# Editing a nanobody against 5-hydroxyisourate hydrolase

Target, 5-hydroxyisourate hydrolase: MADGNGERSHITTHILDTGTGRPASGVKATLEAKTASGWQEIGSGSTDADGRIKNLGPVQVEAGRYRISFETGGYFGKQGTESFFPAVSIDFFVNDVDEHYHVPLLISPFAYSTYRGS

Starting nanobody, numbered sequentially: EVQLVESGGGLVQPGGSLRLSCAASGFTFVLYGMSWVRQAPGKGLEWIGRINMNGEAKYNPSLKSLVTISRDNSKNTLYLQMNSLRAEDTATYYCAKSLPVGGGSTGLEGLDYWGQGTTVTVSS

The predicted pose of the binder on its target:
Amino acid sequence: MADGNGERSHITTHILDTGTGRPASGVKATLEAKTASGWQEIGSGSTDADGRIKNLGPVQVEAGRYRISFETGGYFGKQGTESFFPAVSIDFFVNDVDEHYHVPLLISPFAYSTYRGS
Amino acid sequence: EVQLVESGGGLVQPGGSLRLSCAASGFTFVLYGMSWVRQAPGKGLEWIGRINMNGEAKYNPSLKSLVTISRDNSKNTLYLQMNSLRAEDTATYYCAKSLPVGGGSTGLEGLDYWGQGTTVTVSS
């Protein structure tokens, strides 16, 4: 019952497959923090039926630089769909630890986009 | 359970140097900022400085020339190097785990777990 009583992850994502118009389920993502020792994995998961990952990472993180990597090529490959990107990696900053950081990803076989959501 | 154990305290002559250690366990050390705080006998808590997960340190301006904070993430250990010690540096020295903080100017905010402290006495 960990997520029923806890805060959501400080950093969240949502993946939409713009080719189908539906959430992209089963996309593996890895969240990393940049530390003095290099990149450190702080969470991972696969998107659920709604294209979201519960408990992607810690409920509160330090200010700093972060990276989410998405295995989008594997997602399209399971569908038998040719795609251009084997993966998508997005670097971003957390500058105000009191704010929530939502980093959605819109994917299609030959394009993607991201933005800071809410 | 979070545990912080300071060591390296003791008696030191004025002008001397001392390195304190803080062994950390029960949490993912590399992902958290760590702080040093001291308390002289009969006095309040005084923040010494904080080192973030990137290895960057900020210091109390009044102590900046006397101290250096470092961390060894492979050993889950925080260090405080003190130089040119004076009698007024006699205190109990604590390490503390920091919550991530977005502001605050005192340096003492967001210290959620503390060690038991190690005592430094600067005396002839």
């Amino acid at each position: 019952m960990a997520d029923g009583n806890g805060e959501r992850s400080h950093i969240t994502t949502h993946i939409l497959d713009t080719g189908t118009g539906r959430p992209a389920s089963g996309v593996k993502a890895t969240l990393e923090a940049k530390t003095a020792s290099g990149w450190q994995e702080i969470g991972s998961g696969s998107t659920d039926a709604d294209g979201r990952i519960k408990n992607l990472g810690p409920v509160q993180v330090e200010a700093g630089r972060y990276r989410i990597s998405f295995e989008t090529g594997g997602y399209f490959g399971k569908q038998g769909t040719e795609s251009f990107f084997p993966a998508v990696s997005i670097d971003f900053f957390v500058n105000d630890v009191d704010e929530h950081y939502h980093v959605p990803l819109l994917i299609s076989p030959f394009a993607y986009s991201t933005y800071r959501g809410s | 359970e979070v545990q912080l154990v300071e060591s390296g305290g003791g008696l030191v002559q004025p002008g001397g140097s001392l390195r304190l250690s803080c062994a950390a366990s029960g949490f993912t050390f590399v992902l958290y900022g760590m702080s040093w705080v001291r308390q002289a006998p009969g006095k309040g808590l005084e923040w010494i400085g904080r080192i973030n997960m990137n290895g960057e340190a900020k210091y109390n301006p009044s102590l900046k020339s006397l101290v250096t904070i470092s961390r060894d993430n492979s050993k889950n250990t925080l260090y405080l190097q003190m130089n040119s010690l004076r009698a007024e540096d006699t205190a109990t020295y604590y390490c503390a785990k920091s919550l991530p903080v977005g502001g605050g100017s005192t340096g003492l905010e967001g210290l959620d777990y503390w060690g038991q402290g190690t005592t430094v006495t600067v005396s002839s």

All structures and binding outcomes here are computational predictions, and none has been measured.

## G102S

Problem: Would you expect G102S, in the binder's CDR3 loop, to destabilise the complex?

Solution: No, it is predicted to stabilise it. Binder Gly102 only brushes target Val97 and Asp98, whereas Ser102 hydrogen-bonds to target Asp96 and the backbone of Val97. These bonds apparently outweigh a lost one between binder Gly33's backbone and target Glu62. This variant becomes the parent sequence.

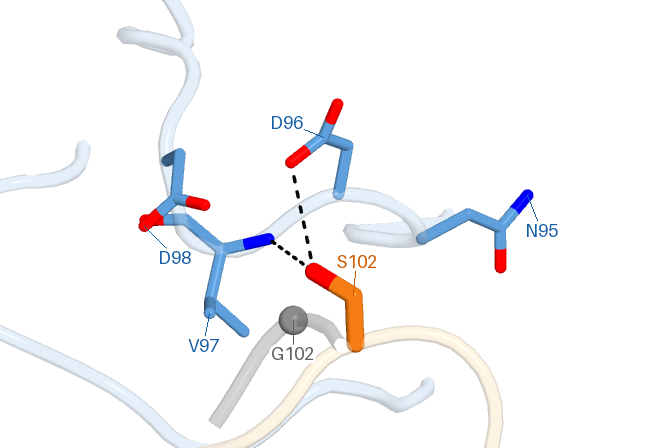
G102S near target Asn95, Asp96, Val97 and Asp98, with the old residue gray, the new orange and the target blue. Here and below, any dashes link polar atoms that lie close in one sampled model; the description keeps to bonds found in a majority of the models.

## L99R and G103Q

Problem: Would swapping the parent sequence for the CDR3 variant with L99R and G103Q improve our hit?

Solution: Yes, a large predicted improvement. Binder Gly103 hardly meets target Asn95, but Gln103 rests against it and forms a backbone-to-backbone hydrogen bond. Binder Val101 gains a similar bond with target Ala63, while binder Arg99, like the leucine before it, only grazes target Glu62. The backbone pairing may explain the gain, though neither edit is tested alone. Both carry forward.

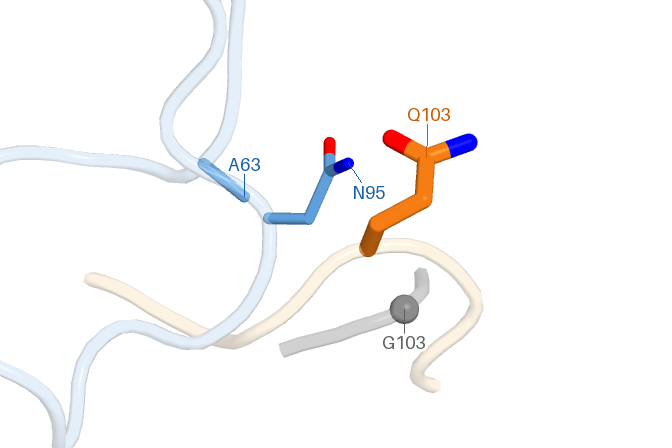
G103Q with target Ala63 and Asn95.

## G33R, V101L and Q103L

Problem: I'm considering ordering the variant with G33R, V101L and Q103L. Does it bind better or worse than the parent sequence?

Solution: Far worse, by prediction, with no reliable bound arrangement. In the parent sequence, CDR1's Gly33 lies at the edge of target Glu62, while binder Val101 and Gln103 supply backbone bonds. Arginine might crowd the space glycine leaves, but this variant cannot separate the edits.

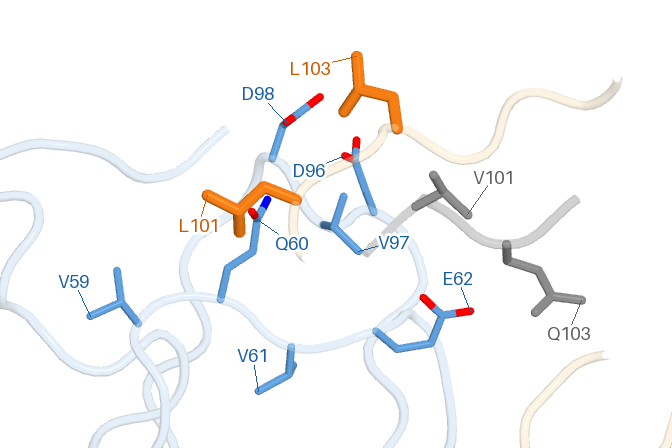
V101L and Q103L overlaid on the parent sequence's pose, near target Glu62, Asp96 and Val97.

## V101Y and S102G

Problem: Would you expect V101Y with S102G to destabilise the complex?

Solution: Yes, the model predicts severe destabilisation. Binder Tyr101 loses valine's backbone bonds to target Glu62 and Ala63 and merely skims target Val97. Binder Gly102 holds no steady contact, and Gln103 lets go of target Asn95. A bulky ring beside a flexible glycine plausibly dislodges this stretch of CDR3.

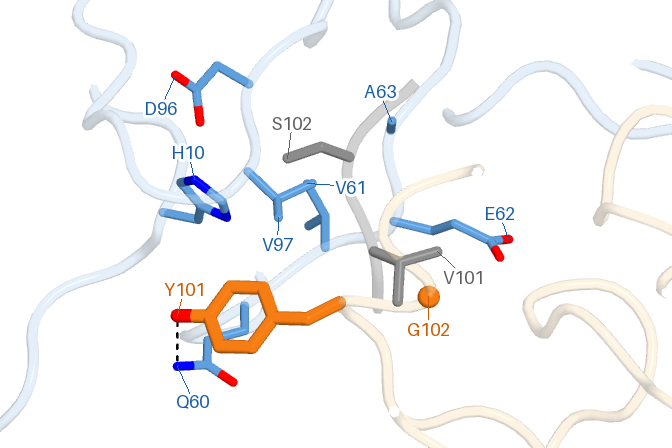
V101Y and S102G near target Glu62, Ala63, Asp96 and Val97.

## G55R

Problem: Would adopting G55R, in CDR2, improve our hit?

Solution: No, it is a large predicted setback. Binder Arg55 leans on target Ala36, which glycine scarcely reaches. Binder Met53 and Asn54 gain contact with target Thr35, and Asn54 bonds to target Lys34's backbone, but Met53 leaves target Ala33. The added contacts do not explain the drop; the loop may need glycine's backbone freedom.

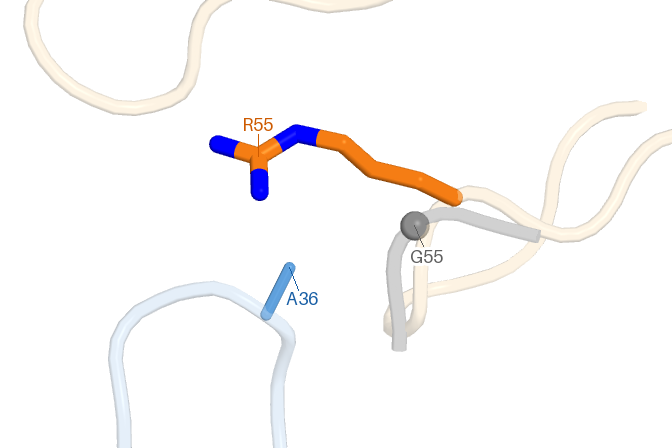
G55R beside target Ala36.

## N54H, P100H and V101Q

Problem: Suppose I order the variant with N54H, P100H and V101Q. Should I expect better or worse binding?

Solution: Much worse: predicted binding drops, and the model cannot place the binder convincingly. In the parent sequence, binder Pro100 sits against target Gln60 and Val61, and binder Val101 bonds to target Glu62 and Ala63, while CDR2's Asn54 is peripheral. The CDR3 edits therefore disturb more of the interface, although none is isolated.

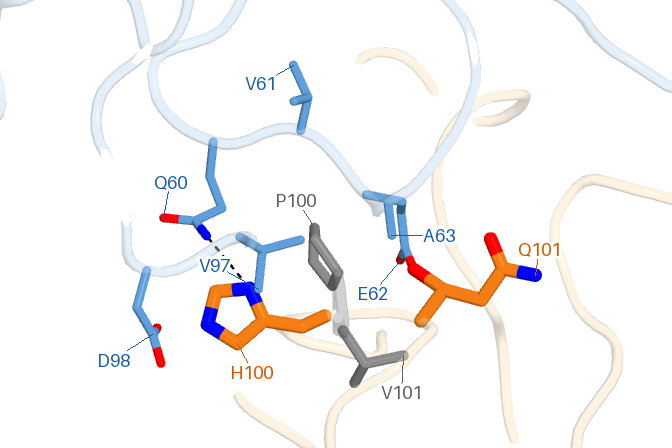
P100H and V101Q near target Gln60, Val61, Glu62 and Ala63.

## V30N and P100M

Problem: Are V30N and P100M together likely to destabilise the complex?

Solution: Yes, greatly, and the prediction yields no dependable structure. Binder Val30, in CDR1, normally nestles against target Thr35 and Gln40. Asparagine makes that small hydrophobic contact polar, while methionine removes the proline ring facing target Gln60 and Val61. Either could be responsible.

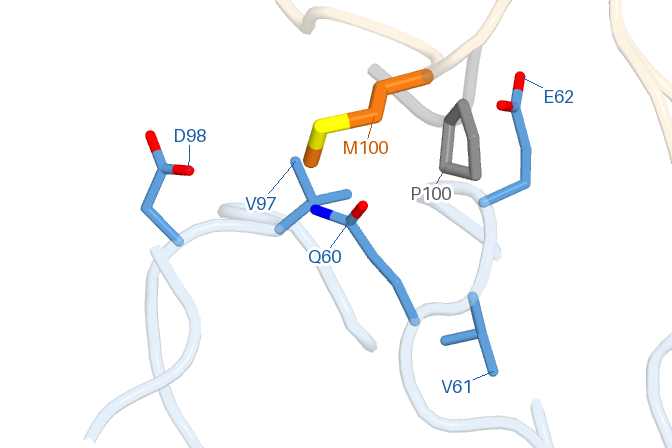
P100M overlaid on the parent sequence's pose, near target Gln60, Val61 and Glu62.

## R50I, G55L and S102N

Problem: Would trading the parent sequence for the variant with R50I, G55L and S102N improve our hit?

Solution: No, a major computed setback, leaving the binding mode uncertain. Isoleucine cannot reproduce binder Arg50's salt bridge with target Glu62. Leucine replaces the binder's flexible Gly55, and asparagine may not fit serine's hydrogen bonds to target Asp96 and Val97. Their separate costs are unknown.

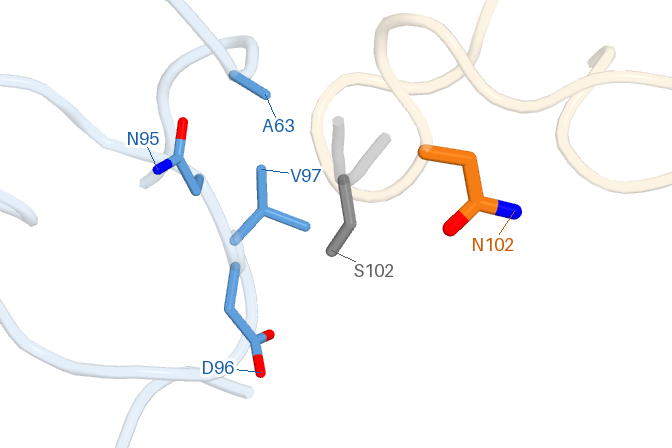
S102N overlaid on the parent sequence's pose, near target Asn95, Asp96 and Val97.

## L31R and R99E

Problem: I'm deciding whether to order the variant with L31R and R99E. Does it bind better or worse?

Solution: Worse; predicted binding falls sharply, and no credible complex emerges. Binder Leu31 lies against target Gln40 and Ile42, a partly hydrophobic surface that may suit arginine poorly. R99E also puts a negative charge near target Glu62. Lost packing, repulsion or both could account for the result.

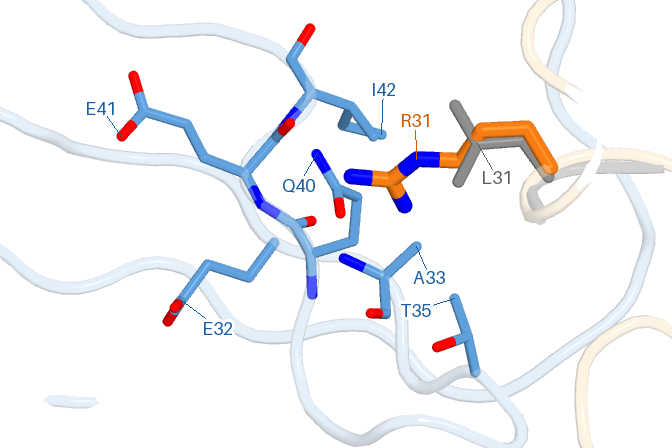
L31R overlaid on the parent sequence's pose, near target Thr35, Gln40 and Ile42.

## P100L, V101Y and S102G

Problem: Would you expect P100L, V101Y and S102G to destabilise the complex?

Solution: Yes, the computed loss is large, with no trustworthy placement. The original binder residues span target Gln60 to Ala63 and reach target Asp96 and Val97. V101Y with S102G already fares badly, and exchanging proline for leucine brings no rescue.

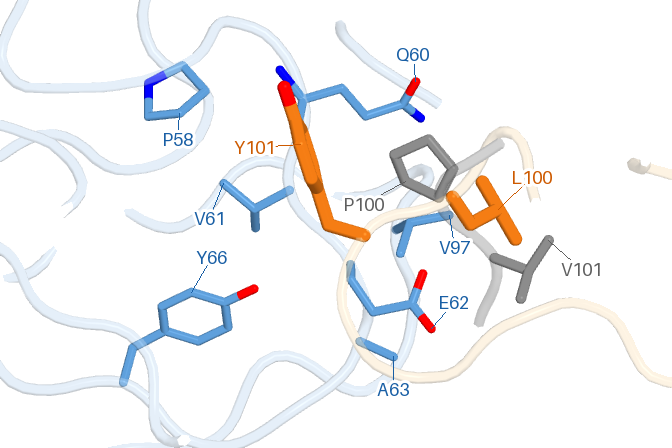
V101Y and P100L overlaid on the parent sequence's pose, near target Gln60, Val61, Glu62 and Ala63.

## P100M

Problem: Would switching to the variant with P100M alone improve our hit?

Solution: No, it is a steep predicted setback. This edit by itself leaves the model unsure how the proteins meet, so the earlier pairing says little about V30N. Methionine is hydrophobic too, which suggests that binder Pro100 contributes a compact fit against target Gln60 and Val61, or rigidity that positions the neighbouring backbone bonds.

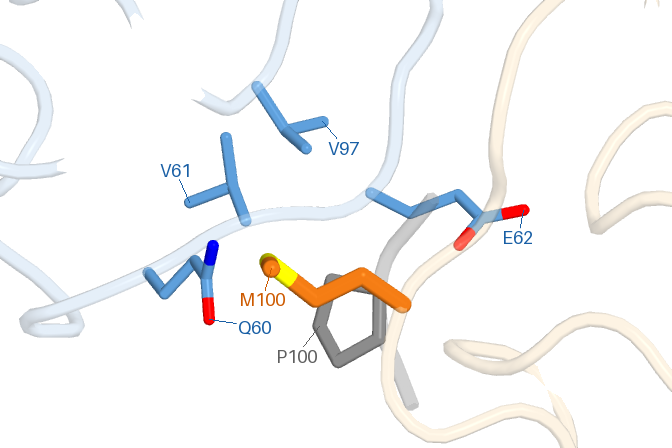
P100M overlaid on the parent sequence's pose, near target Gln60, Val61, Glu62 and Val97.

## N54M, V101L and Q103L

Problem: If I order the variant with N54M, V101L and Q103L, will it bind better or worse than the parent sequence?

Solution: Better; predicted binding improves. Binder Asn54 only skirts target Lys34 to Ala36, whereas Met54 settles against target Gly64. Binder Leu101 and Leu103 preserve the backbone bonds, and Leu103 still rests on target Asn95. Binder Met53 gains packing with target Thr35, as do framework Arg71 and Asn73 with target Ala36 and Ser37, respectively.

No single edit can claim the gain, and all three enter the parent sequence. The leucines' acceptability here suggests that G33R causes the earlier loss.

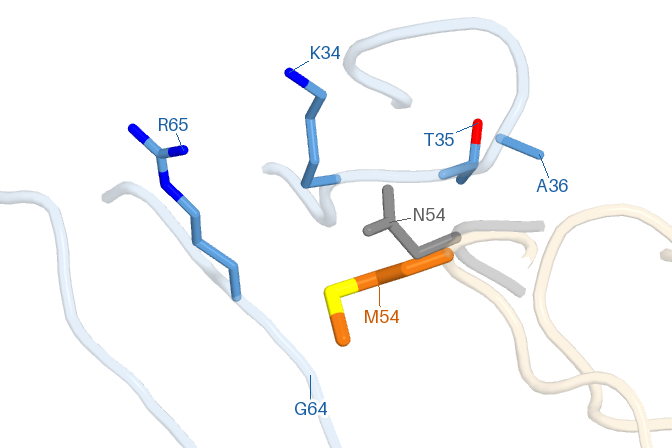
N54M near target Lys34, Thr35, Ala36, Gly64 and Arg65.

## L101E

Problem: Would you expect L101E to destabilise the complex?

Solution: Yes, strong destabilisation is predicted, with no well-defined bound structure. Binder Leu101 bonds to target Glu62 and Ala63 through its backbone, yet its side chain evidently matters. Glutamate probably suffers repulsion from target Glu62, which valine and leucine avoid.

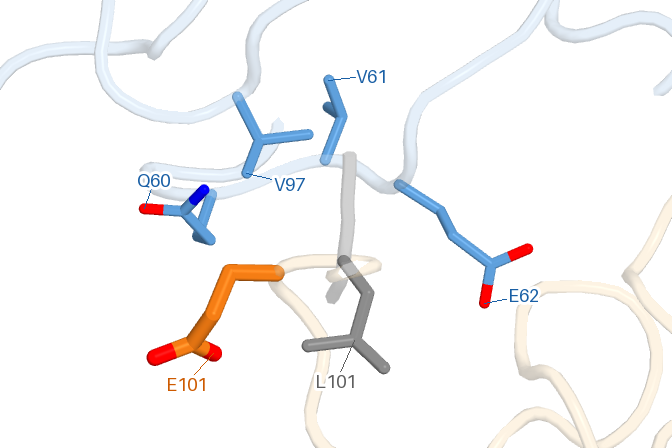
L101E near target Gln60, Val61, Glu62 and Val97.

## M53N

Problem: Would replacing the parent sequence with the CDR2 variant M53N improve our hit?

Solution: No, the modelled setback is large. Binder Met53 fits against target Ala33, Thr35, Glu62 and Tyr66. Asn53 keeps the backbone bond to target Ala36 but packs only against Glu62. The framework packing also disappears, along with binder Leu101's bond to target Glu62. Asparagine seems too short and polar for this patch.

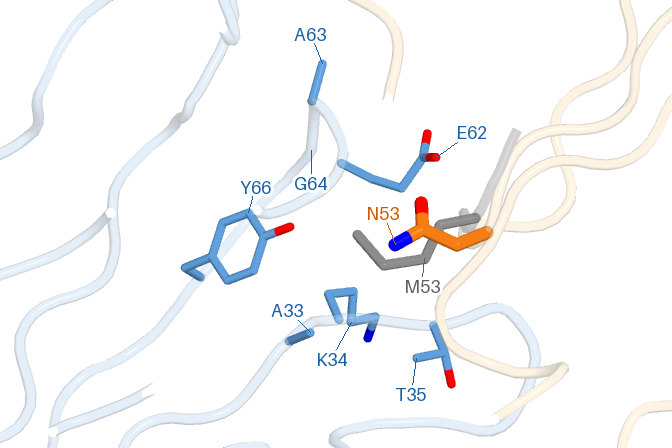
M53N near target Ala33, Thr35, Glu62 and Tyr66.

## M53T

Problem: I'm weighing an order for the M53T variant. Does it bind better or worse than the parent sequence?

Solution: Far worse, according to the prediction. Binder Thr53 retains the backbone bond to target Ala36 and contact with Glu62, but loses target Ala33, Thr35 and Tyr66, and the framework packing goes again. Binder Leu101's bond survives this time, pointing to lost packing as the shared cause.

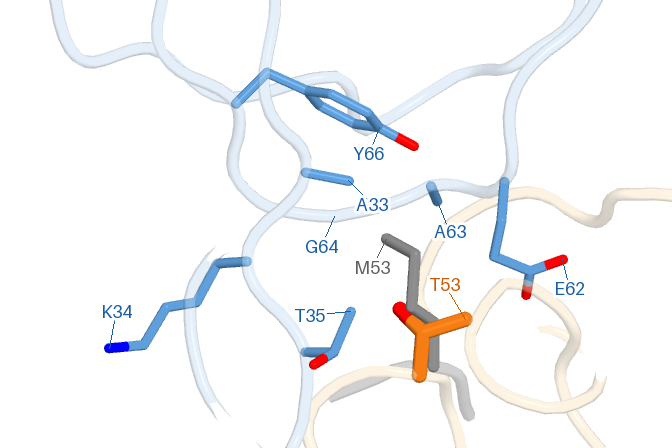
M53T near target Ala33, Thr35, Glu62 and Tyr66.

## What the target wants from a binder

The best design carries N54M, L99R, V101L, G102S and G103L, and is predicted to bind far better than the start, with a confidently modelled interface.

Its sequence: EVQLVESGGGLVQPGGSLRLSCAASGFTFVLYGMSWVRQAPGKGLEWIGRINMMGEAKYNPSLKSLVTISRDNSKNTLYLQMNSLRAEDTATYYCAKSRPLSLGSTGLEGLDYWGQGTTVTVSS

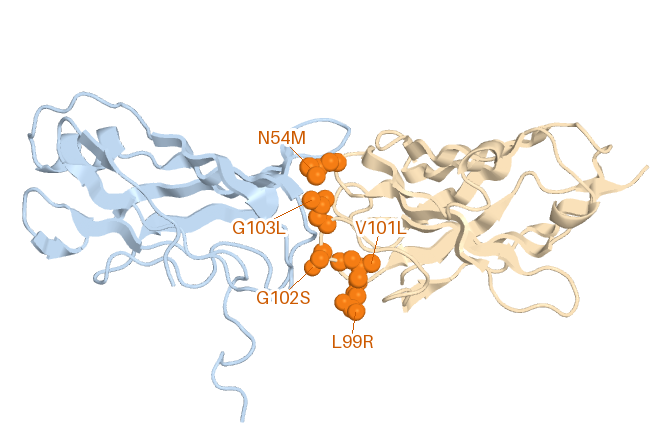
The whole final complex, with the target pale blue, the binder pale orange and side chains that differ from the start as orange spheres.

In CDR3, the predictions favor proline at 100 against target Gln60 and Val61, then valine or leucine at 101, whose backbone bonds to target Glu62 and Ala63. They favor serine at 102 for hydrogen bonds to target Asp96 and Val97, and glutamine or leucine at 103 against target Asn95.

In CDR2, they favor a long hydrophobic Met53 reaching target Ala33, Thr35 and Tyr66, with glycine at binder position 55. The best model also pairs binder Arg50 with target Glu62, sets binder Met54 on target Gly64, and lays binder Val30 and Leu31 across target Thr35, Gln40 and Ile42, though none of these is tested alone. Framework Arg71 and Asn73 add contacts with target Ala36 and Ser37.

The predictions disfavor short polar residues at binder position 53, arginine at 55, replacing Pro100, and negative charge at 101. Arginine at 33 and tyrosine at 101 are also suspect, but only on the evidence of combined edits.